Biochemist: Our target is a DUF3237 domain-containing protein from Pseudomonas, and the binder is a 63-residue minibinder.
Target: MSQAHLKDLIHHNEPGNSKATGTFTVSLDGAPFPLPPEKRLDFEKHLGDEFSETRWIGRRVGEQPDANYQAVVLTISDSVPDGTHQVTYFGDVTVTYALVKNNLIVGYEAREGELTLTSDRTSGQEHIYGTFTNCRMVQDGAPQNEFRMSGTYDLKDVHIIP
Starting binder: MNPFVRFVLENIEKFSPDELVAIADIAFEMYISSDSEDSITEEEYLAVRRAIKRRYRKLLRQQ

Backbone model:
């Protein structure tokens, strides 16, 4: 994954993007770079035009410089129904873990796993919740570096466009 | 445009899902191999990646 793509995944002030609230728990097995549970997390929702998808980002809010920046990104195509879905590298449901190491963004992308989705868009605000399970997270450019990631999410868009 | 990138983009519909993943890995290696004759720019890498993602999803949805 390129540095520009990773930066685009984790930082935005673009139309269609909004703050979110909720919870994001992560269980890492054998991971060299876990998302620390005591770290303060912030959430955003990003709408994508090119692929008709929504990205939900949970990231560590940290001090300058961003030497310890960490993020988990769920990317879900807008046509995905509620239920259980396979997490794939380029499919309709993808999971990304990103961190800064040595002033570079390092990305891990799930090659397999499962995600359960329940969504509610009744008020023009989107609410999603569920789990992701046994995602095999593989580092771009260093495929020997992998770990398993599972977690829960319960995220709600707080942006209301007047 | 790099000849590999041109070949991939012109033939994108001929690749299987497994081949698309392999091509993405090759393109990434070419992108991070700075100072190589075979290197590609960030713009070229992103173009290949977008084309792969688009094609991969089309194949997935046809199953």
């Amino acid at each position: 994954m390129s540095q520009a793509h990773l930066k685009d995944l984790i930082h935005h002030n673009e139309p269609g993007n909004s703050k979110a609230t909720g919870t994001f728990t992560v269980s890492l097995d054998g991971a060299p770079f876990p998302l620390p549970p005591e770290k303060r997390l912030d959430f955003e929702k990003h709408l994508g035009d090119e692929f008709s998808e929504t990205r939900w980002i949970g990231r560590r809010v940290g001090e300058q410089p961003d030497a310890n920046y960490q993020a988990v990104v769920l990317t879900i195509s807008d046509s995905v129904p509620d239920g259980t879905h396979q997490v794939t590298y380029f499919g309709d449901v993808t999971v990304t873990y990103a961190l800064v190491k040595n002033n570079l963004i390092v990305g891990y992308e799930a090659r397999e796993g499962e995600l359960t989705l329940t969504s509610d868009r009744t008020s023009g605000q989107e609410h999603i919740y569920g789990t992701f399970t046994n995602c095999r997270m593989v580092q771009d450019g260093a495929p020997q570096n992998e770990f398993r990631m599972s977690g829960t999410y319960d995220l709600k868009d707080v942006h209301i466009i007047p | 445009m790099n000849p590999f990138v041109r070949f991939v983009l012109e033939n994108i519909e001929k690749f299987s899902p497994d081949e698309l993943v392999a091509i993405a890995d090759i393109a990434f290696e070419m992108y991070i191999s700075s100072d190589s004759e075979d290197s590609i720019t960030e713009e070229e890498y992103l173009a290949v990646r977008r084309a792969i993602k688009r094609r991969y999803r089309k194949l997935l949805r046809q199953q």
How does the starting design sit?

Structural biologist: Two binder helices do the work. On helix 2, Val21 and Ala24 pack on the target's Tyr89 and Phe90, Asp25 forms a salt bridge with Arg111, Phe28 lies against Met1, Asp140 and Gly141, and Tyr31 reaches Ser2. Helix 3 is rich in arginine and lysine, and it faces acidic target residues: Glu50, Glu53, Asp92 and Glu109. Nothing here was measured in a lab: the structures are modelled, and each effect is called from how a prediction model scores the interface. Whether any of these designs really binds is unknown.

Biochemist: Start with p.Tyr56Trp, on helix 3. Tyr56 packs on the target's Phe90 and Gly91. Is the variant worth pursuing for binding?

Structural biologist: Yes, it is predicted to bind better, and it becomes the template. Trp56 still packs on Phe90, though the contact with Gly91 is gone. The likely reason is that tryptophan offers a larger aromatic surface to Phe90.

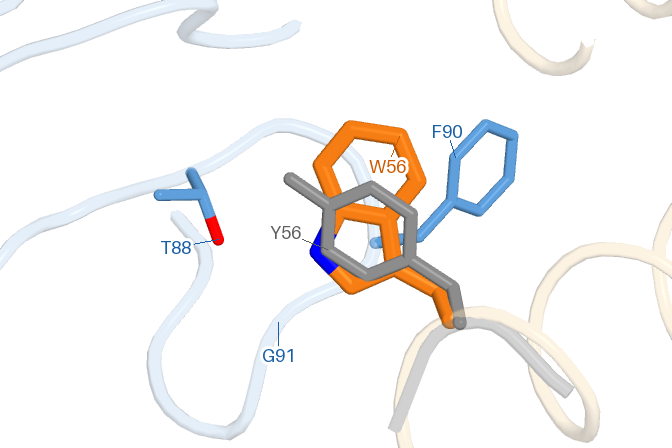
Close-up of p.Tyr56Trp, with the old side chain in gray, the new one in orange and the target's Thr88, Phe90 and Gly91 in blue. Dashes in these pictures mark polar contacts in a single prediction; the text goes by what most predictions agree on, which may be fewer bonds.

Biochemist: Next, p.Tyr45Phe/p.Arg61Met, both on helix 3. In the template Tyr45 has no steady target contact, while Arg61 forms a salt bridge with the target's Asp92. Would the pair tighten or loosen the grip?

Structural biologist: Loosen it, by a large margin, according to the prediction. The template stays. The model no longer settles on a reliable arrangement, so there are no new contacts to read. Losing Arg61's positive charge opposite Asp92 may contribute, but the two substitutions came together and their effects can't be separated.

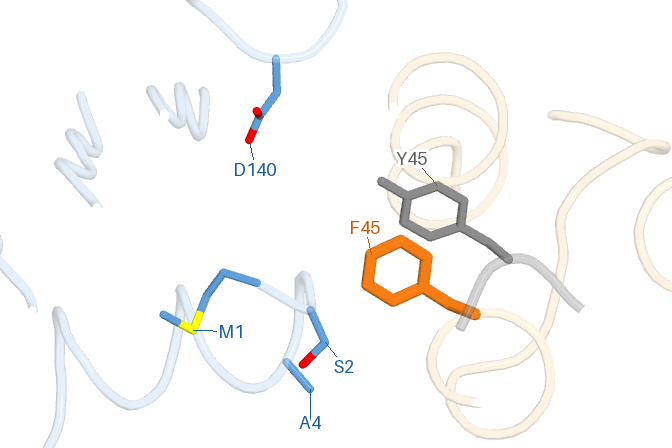
Close-up of p.Tyr45Phe, with the target's Met1, Ser2, Ala4 and Asp140.

Biochemist: What about p.Arg49Tyr? Arg49 sits mid-helix 3, packing on the target's Phe90 and pairing with Glu109. What's the likely effect?

Structural biologist: Likely a large loss in predicted binding, so the template is unchanged. Again the modelled complex is too uncertain to interpret in detail. Tyrosine could in principle stack on Phe90, but it has no positive charge to offer Glu109, and that is probably what hurts.

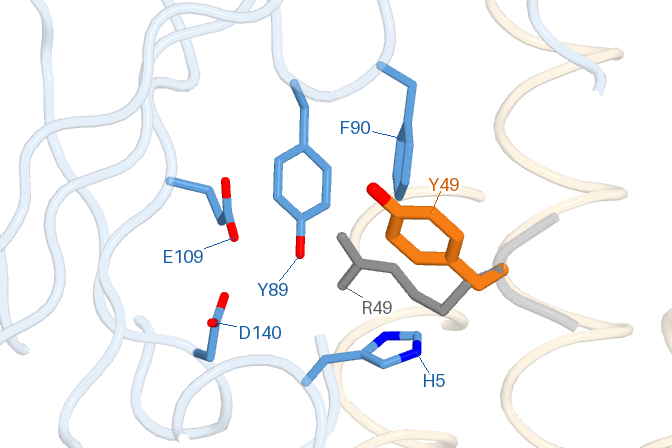
Close-up of p.Arg49Tyr, with the target's His5, Tyr89, Phe90, Glu109 and Asp140.

Biochemist: Now p.Leu46Trp/p.Leu60Glu. Leu46 only grazes the target's Ala4, and Leu60, near the end of helix 3, packs on Gly91. How does this variant compare with the template?

Structural biologist: It is predicted to bind more tightly, and both substitutions are carried forward. Trp46 now packs on the target's His5. Glu60 hydrogen-bonds to Thr88 and to the backbone of Asp92, although its negative charge also lies close to that of Asp92. The larger aromatic at 46 and the polar group at 60 could each help; tested together, neither can claim the gain.

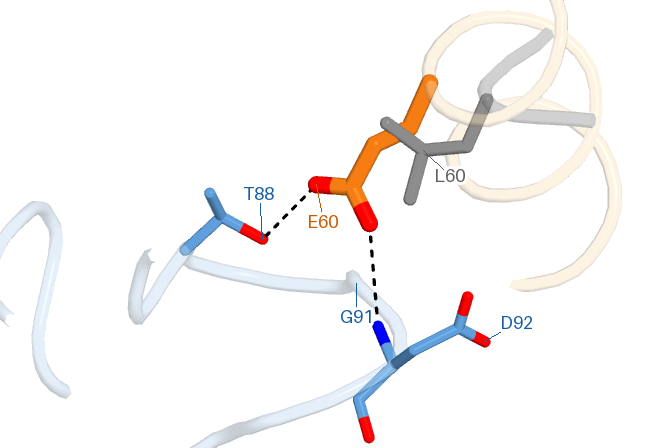
Close-up of p.Leu60Glu, with the target's Thr88, Gly91 and Asp92.

Biochemist: Then p.Ala24Gly, on helix 2. Ala24 packs on the target's Phe90. Is it worth pursuing for binding?

Structural biologist: No, it is predicted to bind worse, so Ala24 stays in the template. Gly24 makes no lasting contact with the target. Glycine lacks alanine's methyl group, and that small nonpolar contact with Phe90 is probably what is missed.

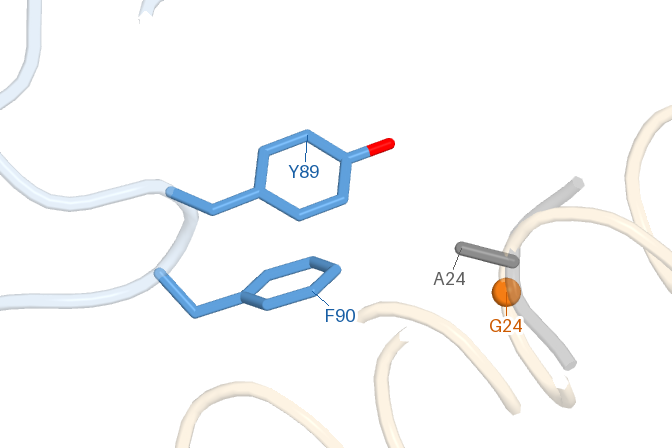
Close-up of p.Ala24Gly, with the target's Tyr89 and Phe90.

Biochemist: Nearby is p.Val21Thr. Val21 packs on the target's Tyr89. Tighter or looser?

Structural biologist: Tighter, by prediction, and Thr21 joins the template. Thr21 still packs on Tyr89, as valine did, and the binder's Arg57 picks up packing on Asp92 some distance away. Threonine is close to valine in size but more polar. The contacts at position 21 itself don't really explain the gain.

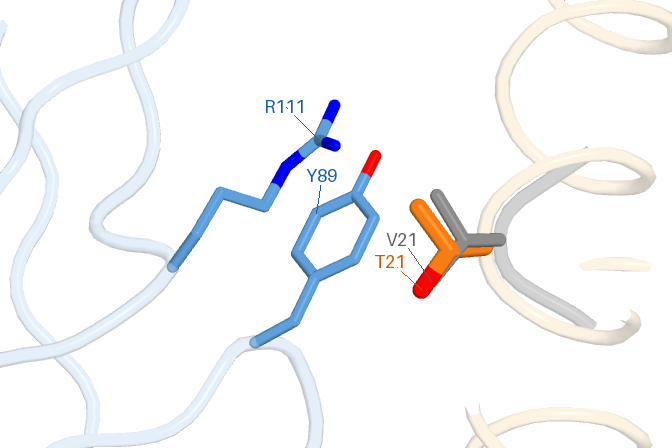
Close-up of p.Val21Thr, with the target's Tyr89 and Arg111.

Biochemist: Back on helix 3, p.Lys53His. The binder's Lys53 packs on the target's Phe51 and forms a salt bridge with the target's Glu53. What's the likely effect?

Structural biologist: Likely a large loss in predicted binding. The template keeps Lys53. The model gives no dependable placement for the variant, so His53's contacts are unknown. Histidine is shorter than lysine and mostly uncharged at neutral pH, so it is probably a poor partner for Glu53.

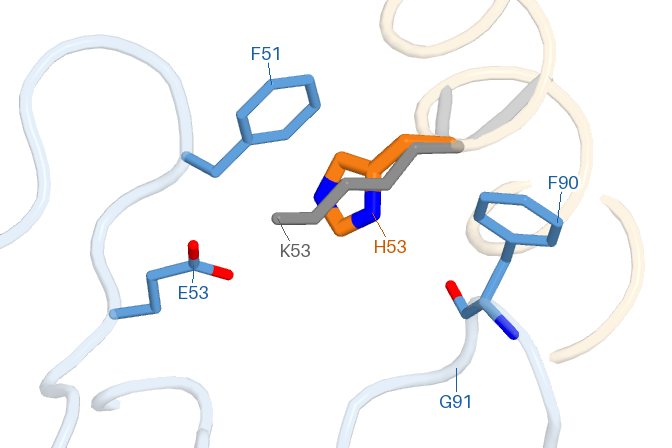
Close-up of p.Lys53His, with the variant laid onto the earlier design's pose and the target's Phe51, Glu53, Phe90 and Gly91 shown.

Biochemist: And p.Glu60Asp? Glu60 has those hydrogen bonds to the target's Thr88 and the backbone of Asp92. How does the variant bind compared with the template?

Structural biologist: Just about as the template does, by prediction, so Glu60 is retained. The contacts do change: Asp60 merely brushes Gly91, Trp56 loses a hydrogen bond to Thr88, and Arg57 loses its packing on Asp92. Aspartate is one carbon shorter, which probably explains its lost reach. The contacts alone don't say why this costs so little.

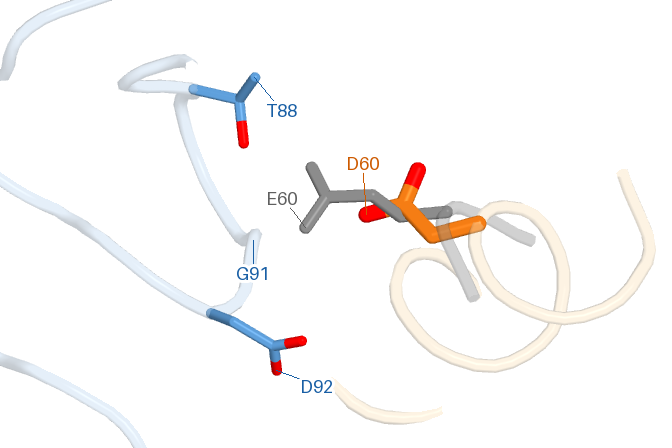
Close-up of p.Glu60Asp, with the target's Thr88, Gly91 and Asp92.

Biochemist: Now three substitutions on helix 2: p.Asp25Glu/p.Phe28Tyr/p.Tyr31Leu. Asp25 pairs with the target's Arg111, Phe28 packs on Asp140 and Gly141, and Tyr31 packs on Ser2. Is the variant worth pursuing?

Structural biologist: Yes, it is predicted to bind better, and all three enter the template. Glu25 keeps the salt bridge with Arg111, Tyr28 adds Met1 to its packing on Asp140 and Gly141, and Leu31 still packs on Ser2. Elsewhere on the binder, Glu42 gains a hydrogen bond to Ser2, and Tyr45 packs on Met1 and hydrogen-bonds to its backbone. The fuller contact with the target's first residues probably helps, but no single substitution can be given the credit.

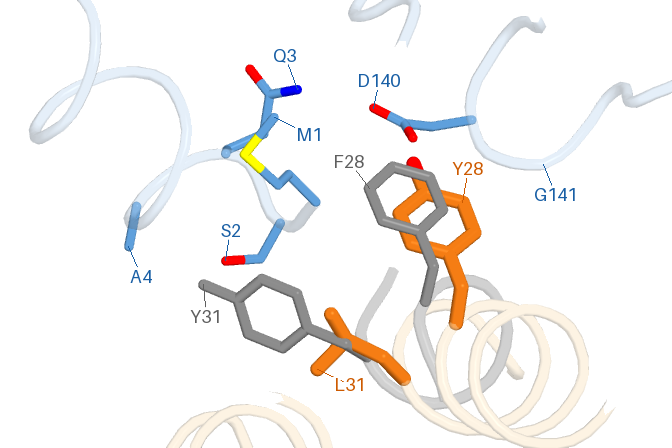
Close-up of p.Phe28Tyr and p.Tyr31Leu, with the target's Met1, Ser2, Gln3, Ala4, Asp140 and Gly141.

Biochemist: Next to that cluster is p.Glu29Asp. Glu29 makes only marginal contact with the target's Gly141. Would this tighten or loosen the grip?

Structural biologist: Neither, likely; predicted binding is about the same, and the template stands. Asp29 has the same marginal contact with Gly141. The charge is kept and little was touching to begin with, which probably accounts for the result.

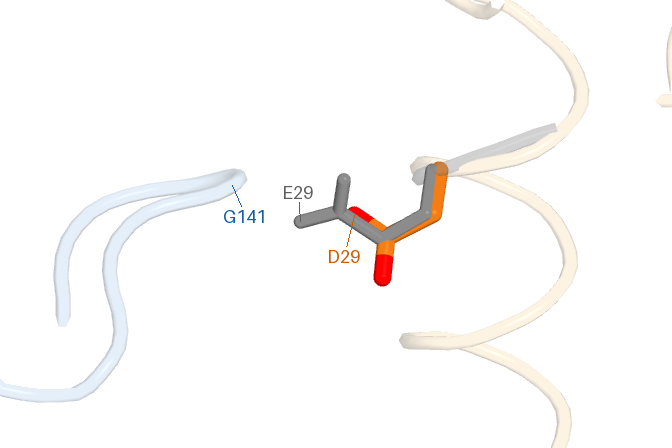
Close-up of p.Glu29Asp, with the target's Gly141.

Biochemist: Let's revisit p.Glu60Asp, now on the updated template. Glu60 still hydrogen-bonds to the target's Thr88 and the backbone of Asp92, with like charges close together. What's the likely effect here?

Structural biologist: Likely no real change in predicted binding, and Glu60 stays. Asp60 has only slight contact with Gly91 and Asp92. One possibility is that glutamate's hydrogen bonds are offset by its repulsion from Asp92, leaving little to lose.

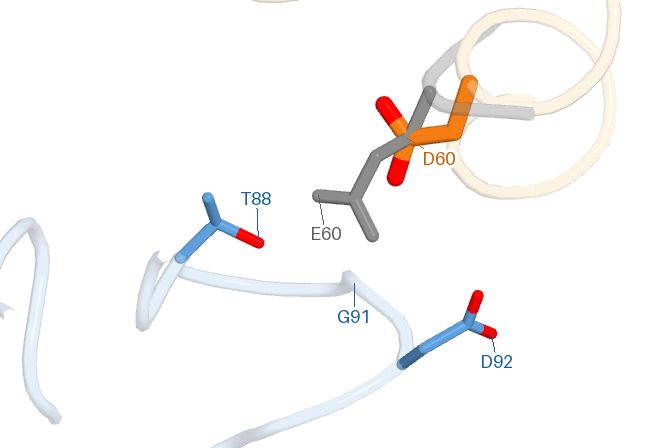
Close-up of p.Glu60Asp on the updated template, with the target's Thr88, Gly91 and Asp92.

Biochemist: What about p.Arg54Asn on helix 3? Arg54 forms a salt bridge with the target's Glu50 and packs on Phe51. How does the variant compare?

Structural biologist: It is predicted to bind much as the template does, so Arg54 remains. Asn54 gives up the salt bridge but still packs on Phe51. The inference is that the charge pair with Glu50 adds little here.

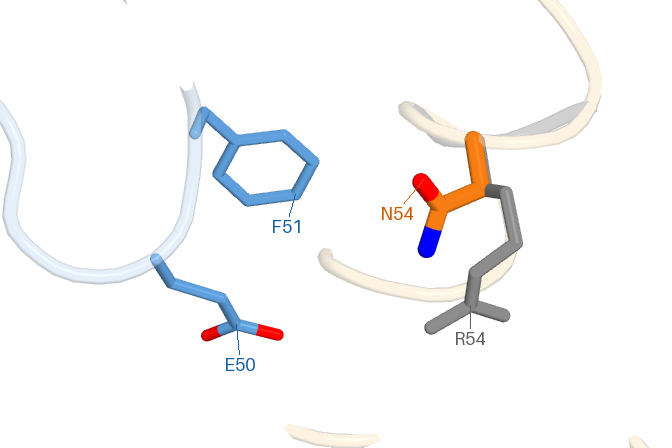
Close-up of p.Arg54Asn, with the target's Glu50 and Phe51.

Biochemist: Then p.Arg57Lys. Arg57 is a hub: salt bridges with the target's Glu53 and Asp92, hydrogen bonds to Ser77 and the backbone of Gly91, and packing on Gly91 and Asp92. Worth pursuing?

Structural biologist: Not for binding; the prediction is essentially unchanged, and the template keeps Arg57. Lys57 holds both salt bridges and the hydrogen bond to Ser77, loses the one to Gly91's backbone, and packs on Phe51 and Gly91. Elsewhere, the binder's Glu42 gains a hydrogen bond to His5. Keeping a long, positively charged side chain between two acids is probably what matters.

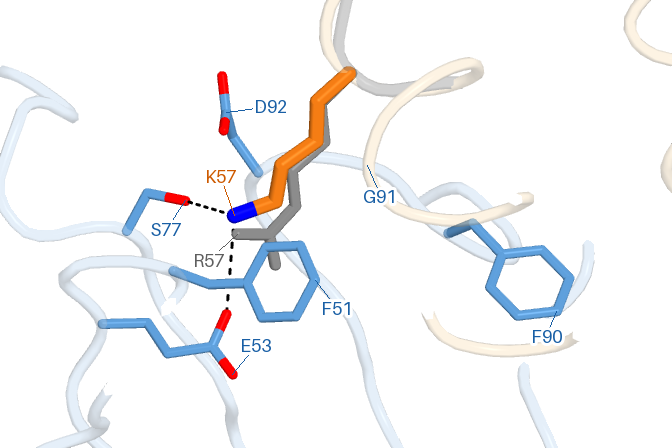
Close-up of p.Arg57Lys, with the target's Phe51, Glu53, Ser77, Phe90, Gly91 and Asp92.

Biochemist: On helix 2 again, p.Thr21Met/p.Glu25Tyr. Thr21 packs on the target's Tyr89, and Glu25 pairs with Arg111. Tighten or loosen?

Structural biologist: Loosen, by prediction, and the template is unchanged. Met21 shifts its packing to Arg111, Tyr25 packs on Gly141 and Pro143, and the binder's Ala24 loses its contact with Tyr89. The missing negative charge opposite Arg111 is a plausible cause, but the pair was tested only together.

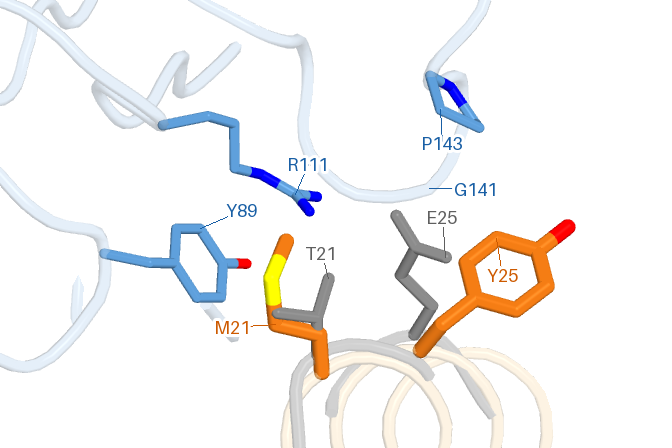
Close-up of p.Glu25Tyr and p.Thr21Met, with the target's Tyr89, Arg111, Gly141 and Pro143.

Biochemist: Position 53 once more, this time p.Lys53Leu. Lys53 still packs on the target's Phe51 and pairs with its Glu53. What's the likely effect?

Structural biologist: Likely a large loss in predicted binding, so Lys53 stays. The model can't place this complex with confidence either. Leucine could suit Phe51, but it can't answer the charge on Glu53, which is probably the problem, as it may be for histidine.

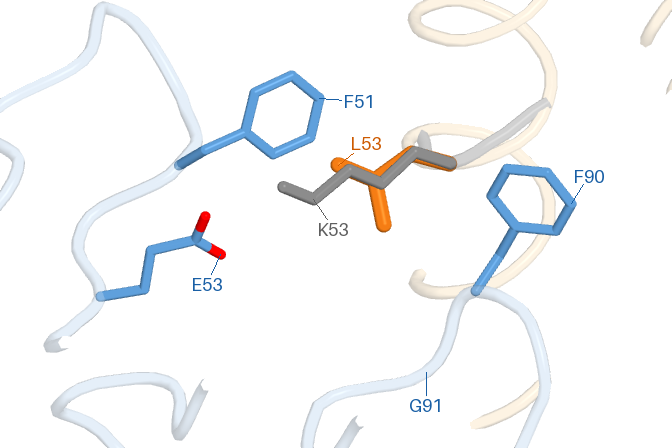
Close-up of p.Lys53Leu, with the variant laid onto the earlier design's pose and the target's Phe51, Glu53, Phe90 and Gly91 shown.

Biochemist: And p.Glu29Ala, where Glu29 has that faint contact with the target's Gly141?

Structural biologist: It is predicted to bind just as the template does, which therefore stands. Ala29 has no steady contact with the target. Position 29 probably lies too far out for its side chain to matter much.

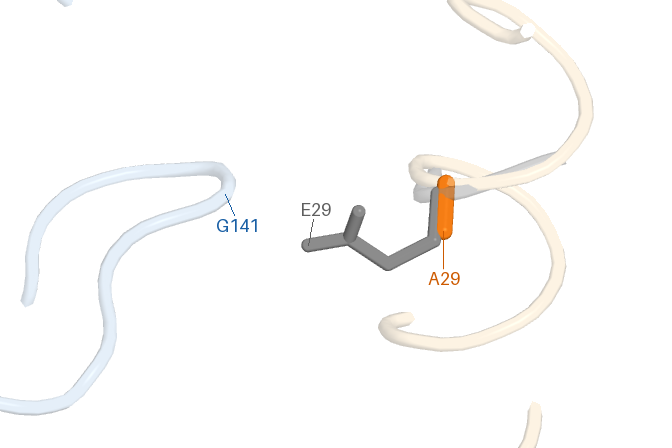
Close-up of p.Glu29Ala, with the target's Gly141.

Biochemist: So which design comes out on top?

Structural biologist: The template as it now stands, carrying p.Val21Thr/p.Asp25Glu/p.Phe28Tyr/p.Tyr31Leu/p.Leu46Trp/p.Tyr56Trp/p.Leu60Glu. It is predicted to bind far better than the starting design, with a confidently modelled interface.
Final binder: MNPFVRFVLENIEKFSPDELTAIAEIAYEMLISSDSEDSITEEEYWAVRRAIKRRWRKLERQQ

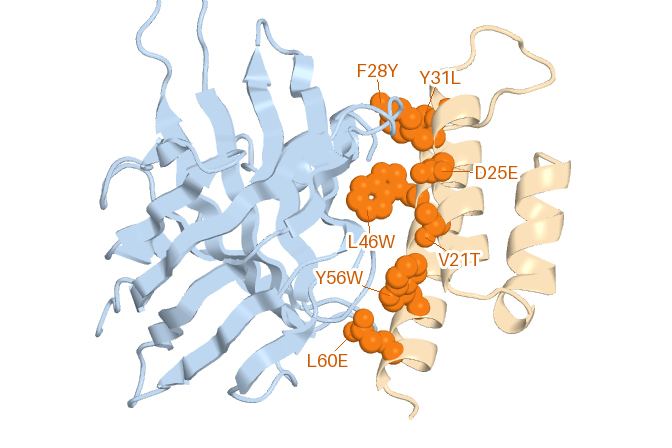
The whole final complex, with the target in pale blue, the binder in pale orange and the side chains that differ from the start as orange spheres.

Biochemist: What does this target want from a binder?

Structural biologist: Above all, the predictions favor positive charge on helix 3, facing the target's acids. Lys53 is the clearest case, since both histidine and leucine cost a great deal. Arg49 should not become tyrosine. Position 57 accepts arginine or lysine, so charge and length seem to count more than the exact group. Not every charge matters equally, though: Arg54 can become asparagine at no predicted cost.

The target's Tyr89 and Phe90 want nonpolar contact. Tryptophan is favored at 56, and at 24 alanine beats glycine. Threonine is favored over valine at 21, for reasons the contacts leave open.

Other lessons are less certain. Glutamate at 25 keeps a partner for the target's Arg111, and tyrosine at 28 with leucine at 31 suits its first residues and the Asp140–Gly141 loop, but those three arrived together. So did Trp46 and Glu60, though aspartate does about as well at 60. Changing Tyr45 and Arg61 together is best avoided, without knowing which matters more. Position 29 looks free to vary, at least to aspartate or alanine.